# Substitutions in a nanobody designed against a HicA family toxin

The target is a type II toxin-antitoxin system HicA family toxin from a Cloacimonadota bacterium: MSKKEKLLKKLRNNSINASELRTLLGKCGWLKDRTKGSHEQWYCDKLRYTLATHDNDLKLYVIKDFIEFLKGE

The starting binder is a nanobody (VHH): QVQLVETGGGLVQAGGSLRLSCAASGSTSSLYGGGWFRQAPGKEREFVATITFRGGSTYYADSVKGRFTISRDNGKNMVYLQMHSLKPEDTAIYYCAAGYNINRISESDYDYWGQGTQVTVSS

Structure prediction before any mutation:
Amino acid sequence: MSKKEKLLKKLRNNSINASELRTLLGKCGWLKDRTKGSHEQWYCDKLRYTLATHDNDLKLYVIKDFIEFLKGE
Amino acid sequence: QVQLVETGGGLVQAGGSLRLSCAASGSTSSLYGGGWFRQAPGKEREFVATITFRGGSTYYADSVKGRFTISRDNGKNMVYLQMHSLKPEDTAIYYCAAGYNINRISESDYDYWGQGTQVTVSS
């Protein structure tokens, strides 16, 4: 199982943290803008996701949104 | 660009119901989510509810959970807020918002805003 597939499984199982999501987003072709202060910006086409640089936990609705958006990866 | 126009505000008695509508026009096909915020006199604008357009995934502020329902009609480019069991503290200007950020609960997460519709709940 690839690292991407392992991370997608963690996402679907609601066990992914912010560090792992960053890795998964990179493997799914999302790009990171430069970090500004305590936040970093990820983007894919027009979509954005903003992360606090010191948070490792993800809100449940964020995980649910990424499950839906990354469906078929 | 996207334009948002709210309708459906008005005066209602406590315990009553209202349905707010938000019509989106312009380049709407790539929008990620829509939401509702409200601002009572003398207070900061606060999050009420959000929905994703593709999957219909919703999230609500604790103060409205169980009383308000957000929905959408992608064929008409509409977002709705159905409000039940209204209380005087729900009195506010209600704003529709839409955007591209997967974070969906802060004002800064939204790219487009309507001009607002007044909801007044009398006791």

The site combines a target strand (Leu47 to Thr50), a helical face running from Tyr61 to Phe69, and nearby loop residues, including Trp30. The binder's CDR3 pairs with the strand through backbone hydrogen bonds, while CDR1 and CDR2 reach the helix. Residues are numbered sequentially along each chain, without an antibody numbering scheme.

All structures and binding effects here are model predictions, and experiments might show otherwise. Each round modifies the best design so far, called the template, and is judged against it.

## Round 1: I102D and D111Y

For I102D with D111Y, both in CDR3, predicted binding is far lower, and the template stays. Binder Ile102 originally nestles among target Trp30, Tyr49, Asp65 and Phe66, while binder Asp111 forms a salt bridge with target Arg48. The variant cannot be placed reliably. Burying a carboxylate among aromatic rings and removing the salt bridge could each be responsible.

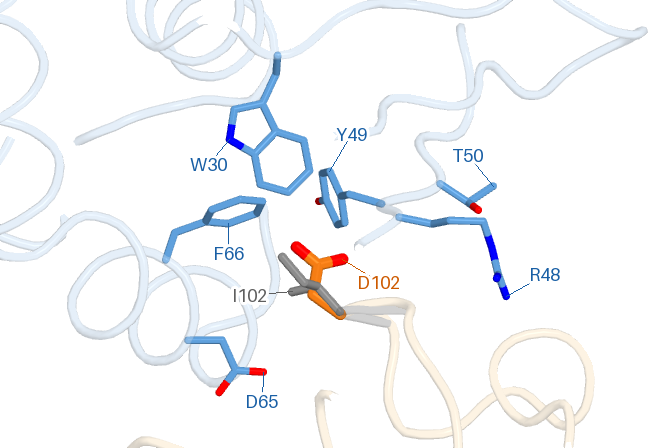
I102D overlaid on the earlier pose near target Trp30, Tyr49 and Phe66, with the old side chain gray, the new one orange and target residues blue. Throughout, dashed lines are the polar contacts of just the one model drawn; some don't hold up in repeat predictions, and the text doesn't count them.

## Round 2: S30Y and R54Y

Predicted affinity is compromised by S30Y in CDR1 with R54Y in CDR2, and neither is kept. Binder Tyr30 rests against target Lys46, which serine only grazed. Binder Tyr54 loses arginine's faint contact with target Glu68 and Phe69. These small shifts do not clearly explain the decline.

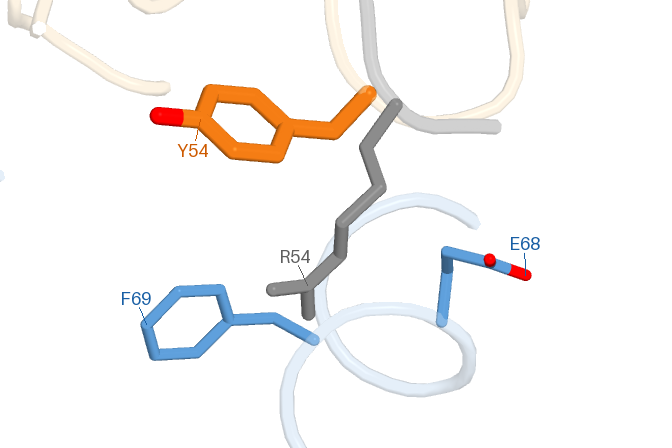
R54Y with target Glu68 and Phe69.

## Round 3: R54V

Modelled binding under R54V alone is preserved, and the template is unchanged. Valine also makes no lasting target contact, suggesting that the binder arginine's brush with target Glu68 and Phe69 contributes little.

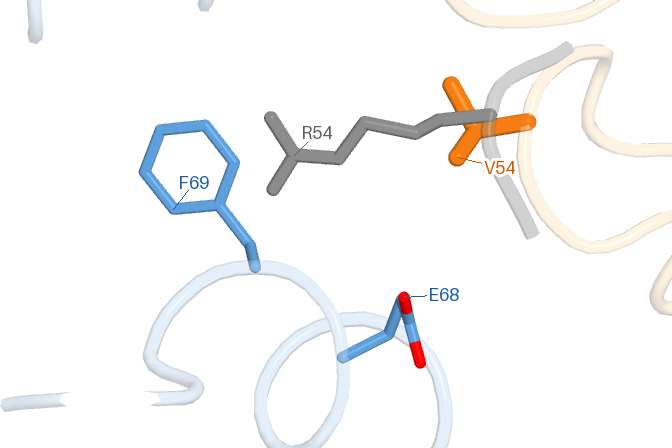
R54V with target Glu68 and Phe69.

## Round 4: G55Y and Y100D

The expectation is that G55Y in CDR2 with Y100D in CDR3 greatly weakens binding, so both are discarded. Binder Gly55 lies just within reach of target Glu68, and binder Tyr100 leans on target Lys46 while pairing with the Arg48 backbone. No dependable pose emerges. Crowding at 55 or loss of the ring at 100 might be the cause.

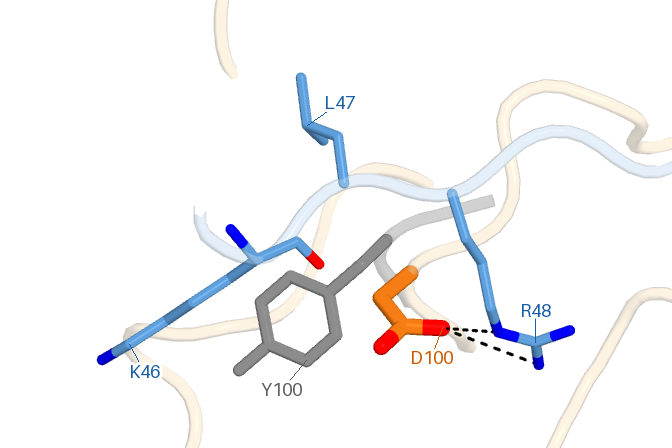
Y100D with target Lys46, Leu47 and Arg48.

## Round 5: I102G

For I102G, computed binding is far lower, and isoleucine stays. The model finds no convincing complex. This single substitution shows that the binder side chain at 102 matters: glycine presumably leaves the pocket formed by target Trp30, Tyr49 and Phe66 empty, and may loosen CDR3.

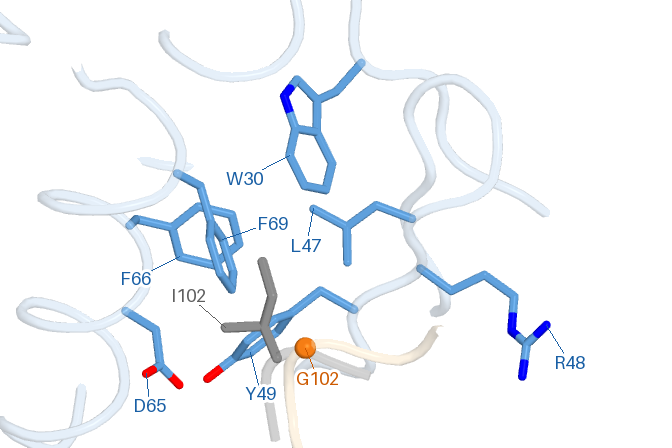
I102G with target Trp30, Tyr49, Phe66 and neighbouring residues.

## Round 6: Y32R and I105K

Predicted affinity is essentially unaltered by Y32R in CDR1 with I105K in CDR3, and the template stands. Binder Arg32 retains contact with target Leu47 and replaces tyrosine's hydrogen bond to target Asp65 with a salt bridge. Binder Lys105 lies against target Tyr61 as isoleucine did, although binder Arg104 loses its backbone hydrogen bond to that residue. The exchanges may roughly cancel.

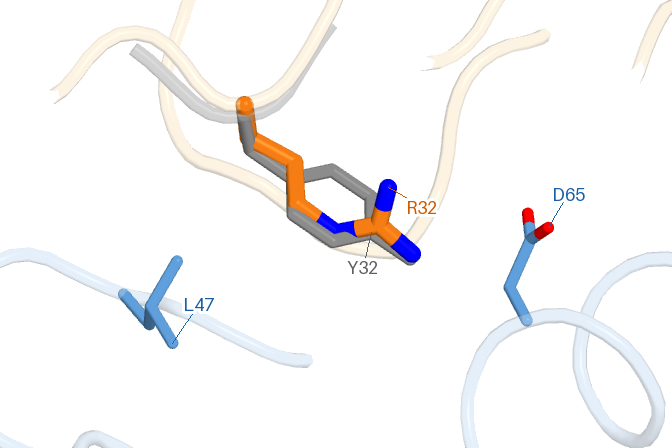
Y32R with target Leu47 and Asp65.

## Round 7: S57A

Binding under S57A, in CDR2, is predicted to be preserved, and the substitution is not adopted. Serine and alanine both only skim target Asp65, so the hydroxyl appears dispensable.

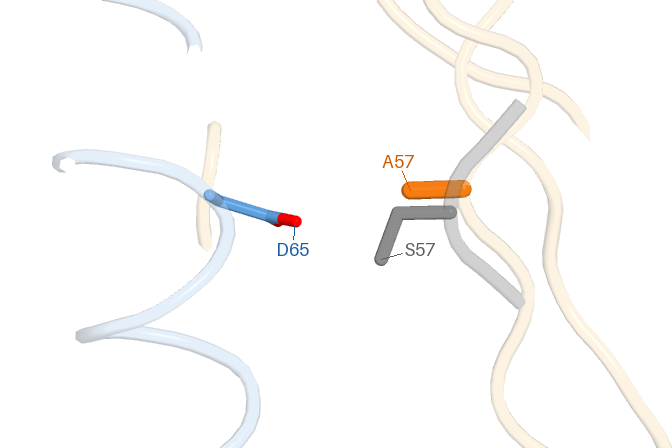
S57A with target Asp65.

## Round 8: Y59T and S108G

The model suggests that Y59T in CDR2 with S108G in CDR3 leaves binding about the same, and the template remains. The shorter binder Thr59 gives up most of tyrosine's contact with target Tyr61, and binder Gly108 loses serine's marginal contact with target Arg48. Neither interaction seems essential.

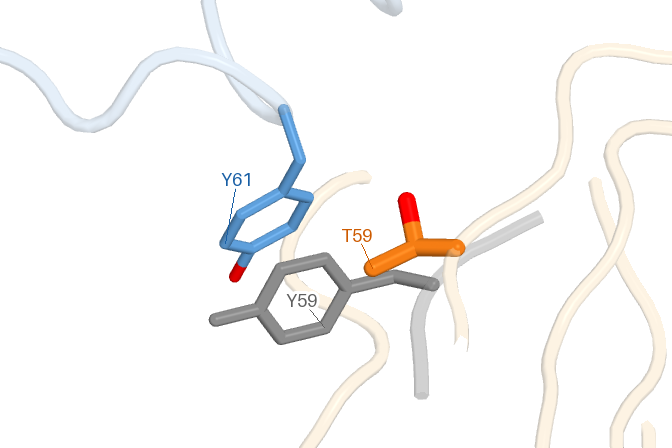
Y59T with target Tyr61.

## Round 9: I102L and N103E

For I102L with N103E, both in CDR3, predicted binding is steady, and neither is retained. Binder Leu102 occupies the same aromatic pocket, gaining target Leu47 and losing Asp65. Binder Glu103 stays against target Tyr49 and Thr50, but hydrogen-bonds to Tyr61 instead of the Thr50 backbone.

Elsewhere, binder Thr52, Asn101 and Asp109 gain hydrogen bonds to the target, while binder Arg104 loses one. The pocket apparently accepts a similar hydrophobe, and the polar rearrangement brings no net benefit.

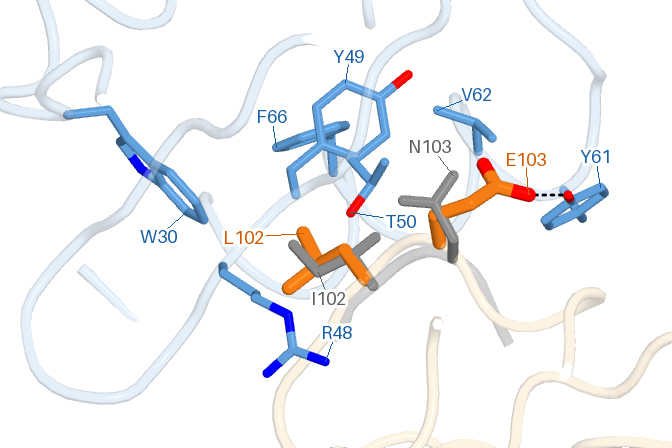
I102L and N103E with target Trp30, Tyr49, Thr50, Tyr61 and Phe66.

## Round 10: I102Y and R104K

Modelled affinity is severely compromised by I102Y with R104K, both in CDR3, so the template holds. Binder Arg104 normally lies against target Tyr61 and forms a salt bridge with Asp65, but the variant has no trustworthy pose. Tyrosine's hydroxyl may be hard to bury at 102, or lysine may replace arginine poorly.

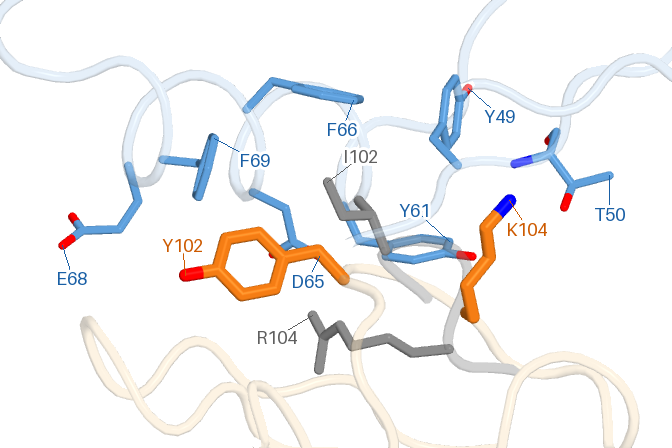
I102Y and R104K overlaid on the earlier pose near target Tyr49, Tyr61, Asp65 and Phe66.

## Round 11: S57L and I102F

Predicted binding under S57L with I102F is greatly improved, and this design becomes the template. Binder Phe102 keeps isoleucine's contacts, including the backbone bond to target Arg48, and extends to target Leu47 and Phe69. Binder Leu57 now reaches target Lys64 and Glu68, while binder Asn101 loses its hydrogen bond to target Thr50.

A nonpolar ring plausibly fills the aromatic pocket more completely, although this round cannot divide the credit between the substitutions.

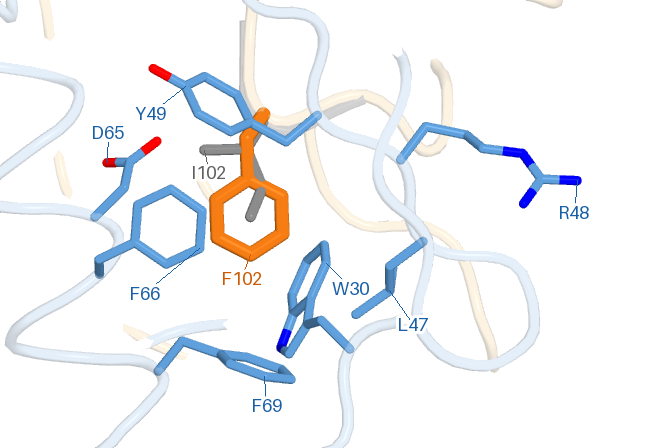
I102F with target Trp30, Leu47, Tyr49, Phe66 and Phe69.

## Round 12: F102T and I105L

The expectation is that F102T with I105L greatly weakens binding, and both are dropped. Binder Thr102 hydrogen-bonds to the target Arg48 backbone but loses the ring's packing. Binder Leu105 maintains contact with target Tyr61, and binder Asn101 regains its bond to target Thr50. The vacated pocket is the likelier cause, with added hydrogen bonds apparently unable to compensate.

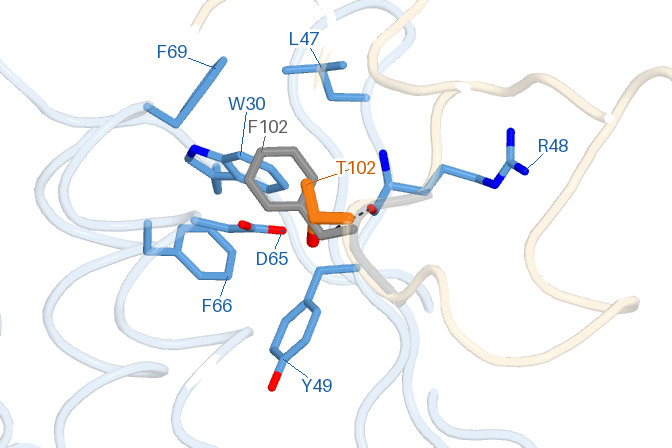
F102T with target Trp30, Arg48, Tyr49, Phe66 and Phe69.

## Round 13: G55R

For G55R, computed binding is far lower, so glycine stays. Binder Arg55 forms a salt bridge with target Glu68, which glycine scarcely reached, so the contacts do not explain the loss. CDR2 may need glycine's small size or backbone freedom here, which would also fit round 4.

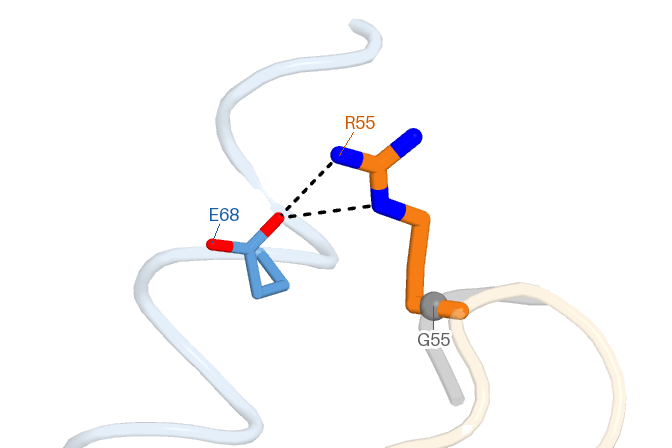
G55R with target Glu68.

## Round 14: G33S and I105E

Predicted affinity is improved by G33S in CDR1 with I105E in CDR3, and both enter the template. Binder residue 33 has no persistent target contact before or after. Binder Glu105 keeps isoleucine's contact with target Tyr61 and adds packing and a salt bridge with target Lys59. Charge complementarity is a plausible explanation, though Ser33 could act indirectly.

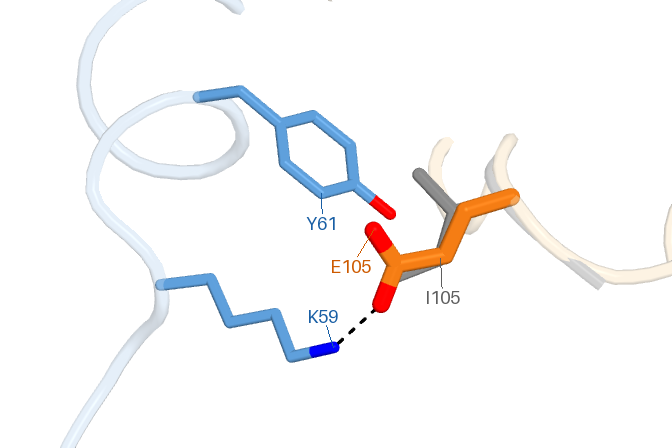
I105E with target Lys59 and Tyr61.

## Round 15: L57V

Modelled binding under L57V is preserved, and leucine is kept. In the current template, binder Leu57 sits against target Asp65 and Glu68. Valine touches target Lys64 instead, and binder Glu105 gains a hydrogen bond to target Tyr61. This tolerance hints that Phe102 mattered more in round 11, although valine may simply stand in well for leucine.

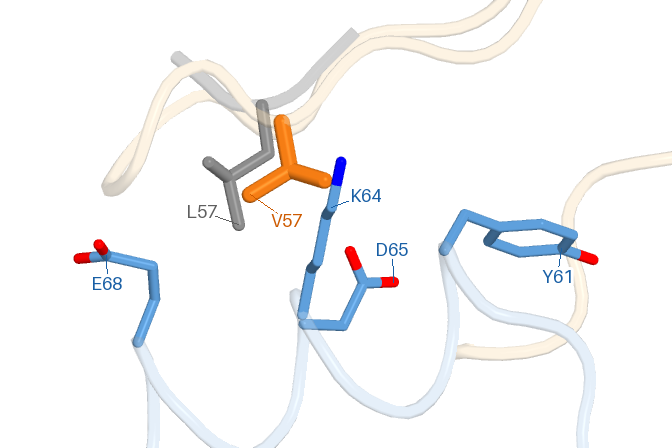
L57V with target Tyr61, Lys64, Asp65 and Glu68.

## Round 16: N101S

The prediction is that N101S, in CDR3, strengthens binding, and it joins the template. Serine lies against target Arg48 as asparagine did, while binder Asp109 gains a backbone hydrogen bond to that arginine. The smaller side chain may let the loop settle more closely around it.

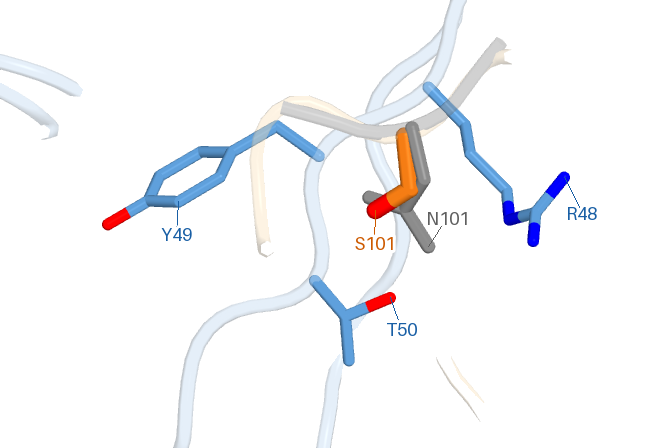
N101S with target Arg48, Tyr49 and Thr50.

## Round 17: F102M and R104K

For F102M with R104K, predicted binding is lower, and the template is retained. Binder Met102 stays in the pocket but no longer reaches target Leu47 or Phe69. Binder Lys104 reproduces arginine's contacts with target Tyr61 and Asp65.

Binder Ser108 gains a backbone bond to target Arg48, but binder Tyr100 loses its packing with target Leu47, as does binder Glu105 with target Lys59 and Tyr61. Poorer pocket filling is a reasonable inference, though R104K, also present in round 10, may contribute.

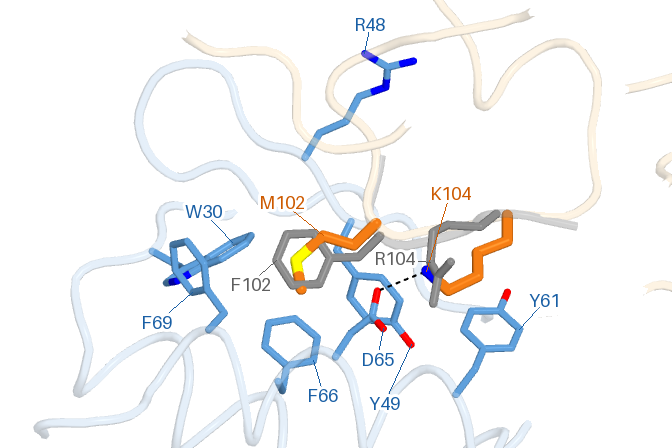
F102M and R104K with target Trp30, Tyr49, Tyr61, Asp65, Phe66 and Phe69.

## Round 18: Y32N

Computed affinity is about unaltered by Y32N, and tyrosine remains. Binder Asn32 still touches target Leu47 but loses the packing and hydrogen bond with target Asp65. Together with round 6, this suggests a permissive position.

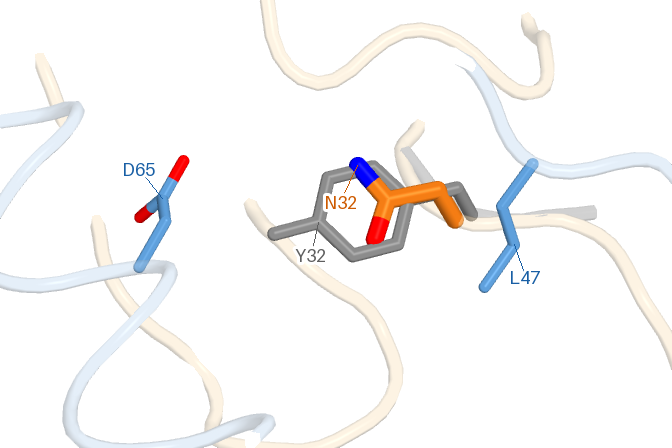
Y32N with target Leu47 and Asp65.

## The resulting design

The best design is the template from round 16, carrying G33S, S57L, N101S, I102F and I105E. Its interface is modelled with confidence, and its predicted binding is far stronger than that of the starting nanobody.

Its sequence is: QVQLVETGGGLVQAGGSLRLSCAASGSTSSLYSGGWFRQAPGKEREFVATITFRGGLTYYADSVKGRFTISRDNGKNMVYLQMHSLKPEDTAIYYCAAGYSFNRESESDYDYWGQGTQVTVSS

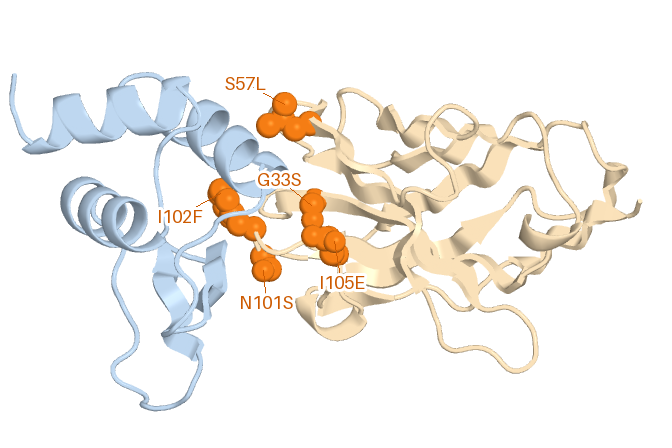
The whole final complex, with the target pale blue, the binder pale orange and side chains that differ from the start as orange spheres.

## What the target wants from a binder

The predictions favor an interface carried by CDR3, with binder residues 100 and 102 paired to the backbone of target Arg48. Position 102 needs a substantial nonpolar side chain for the pocket lined by target Trp30, Leu47, Tyr49, Phe66 and Phe69. Phenylalanine features in the best designs, while leucine appears comparable to isoleucine.

Around this anchor, the predictions favor a small serine at binder position 101 and glutamate at 105, facing target Lys59. The best design also retains binder Tyr100, Arg104 opposite target Asp65, and Asp111 opposite target Arg48, although none was tested alone. Binder positions 32, 57 and 59 appear more tolerant.

The predictions argue against glycine at binder position 102 and, less directly, against aspartate, threonine or tyrosine there. They also disfavor bulky replacements for binder Gly55, even one that creates a salt bridge.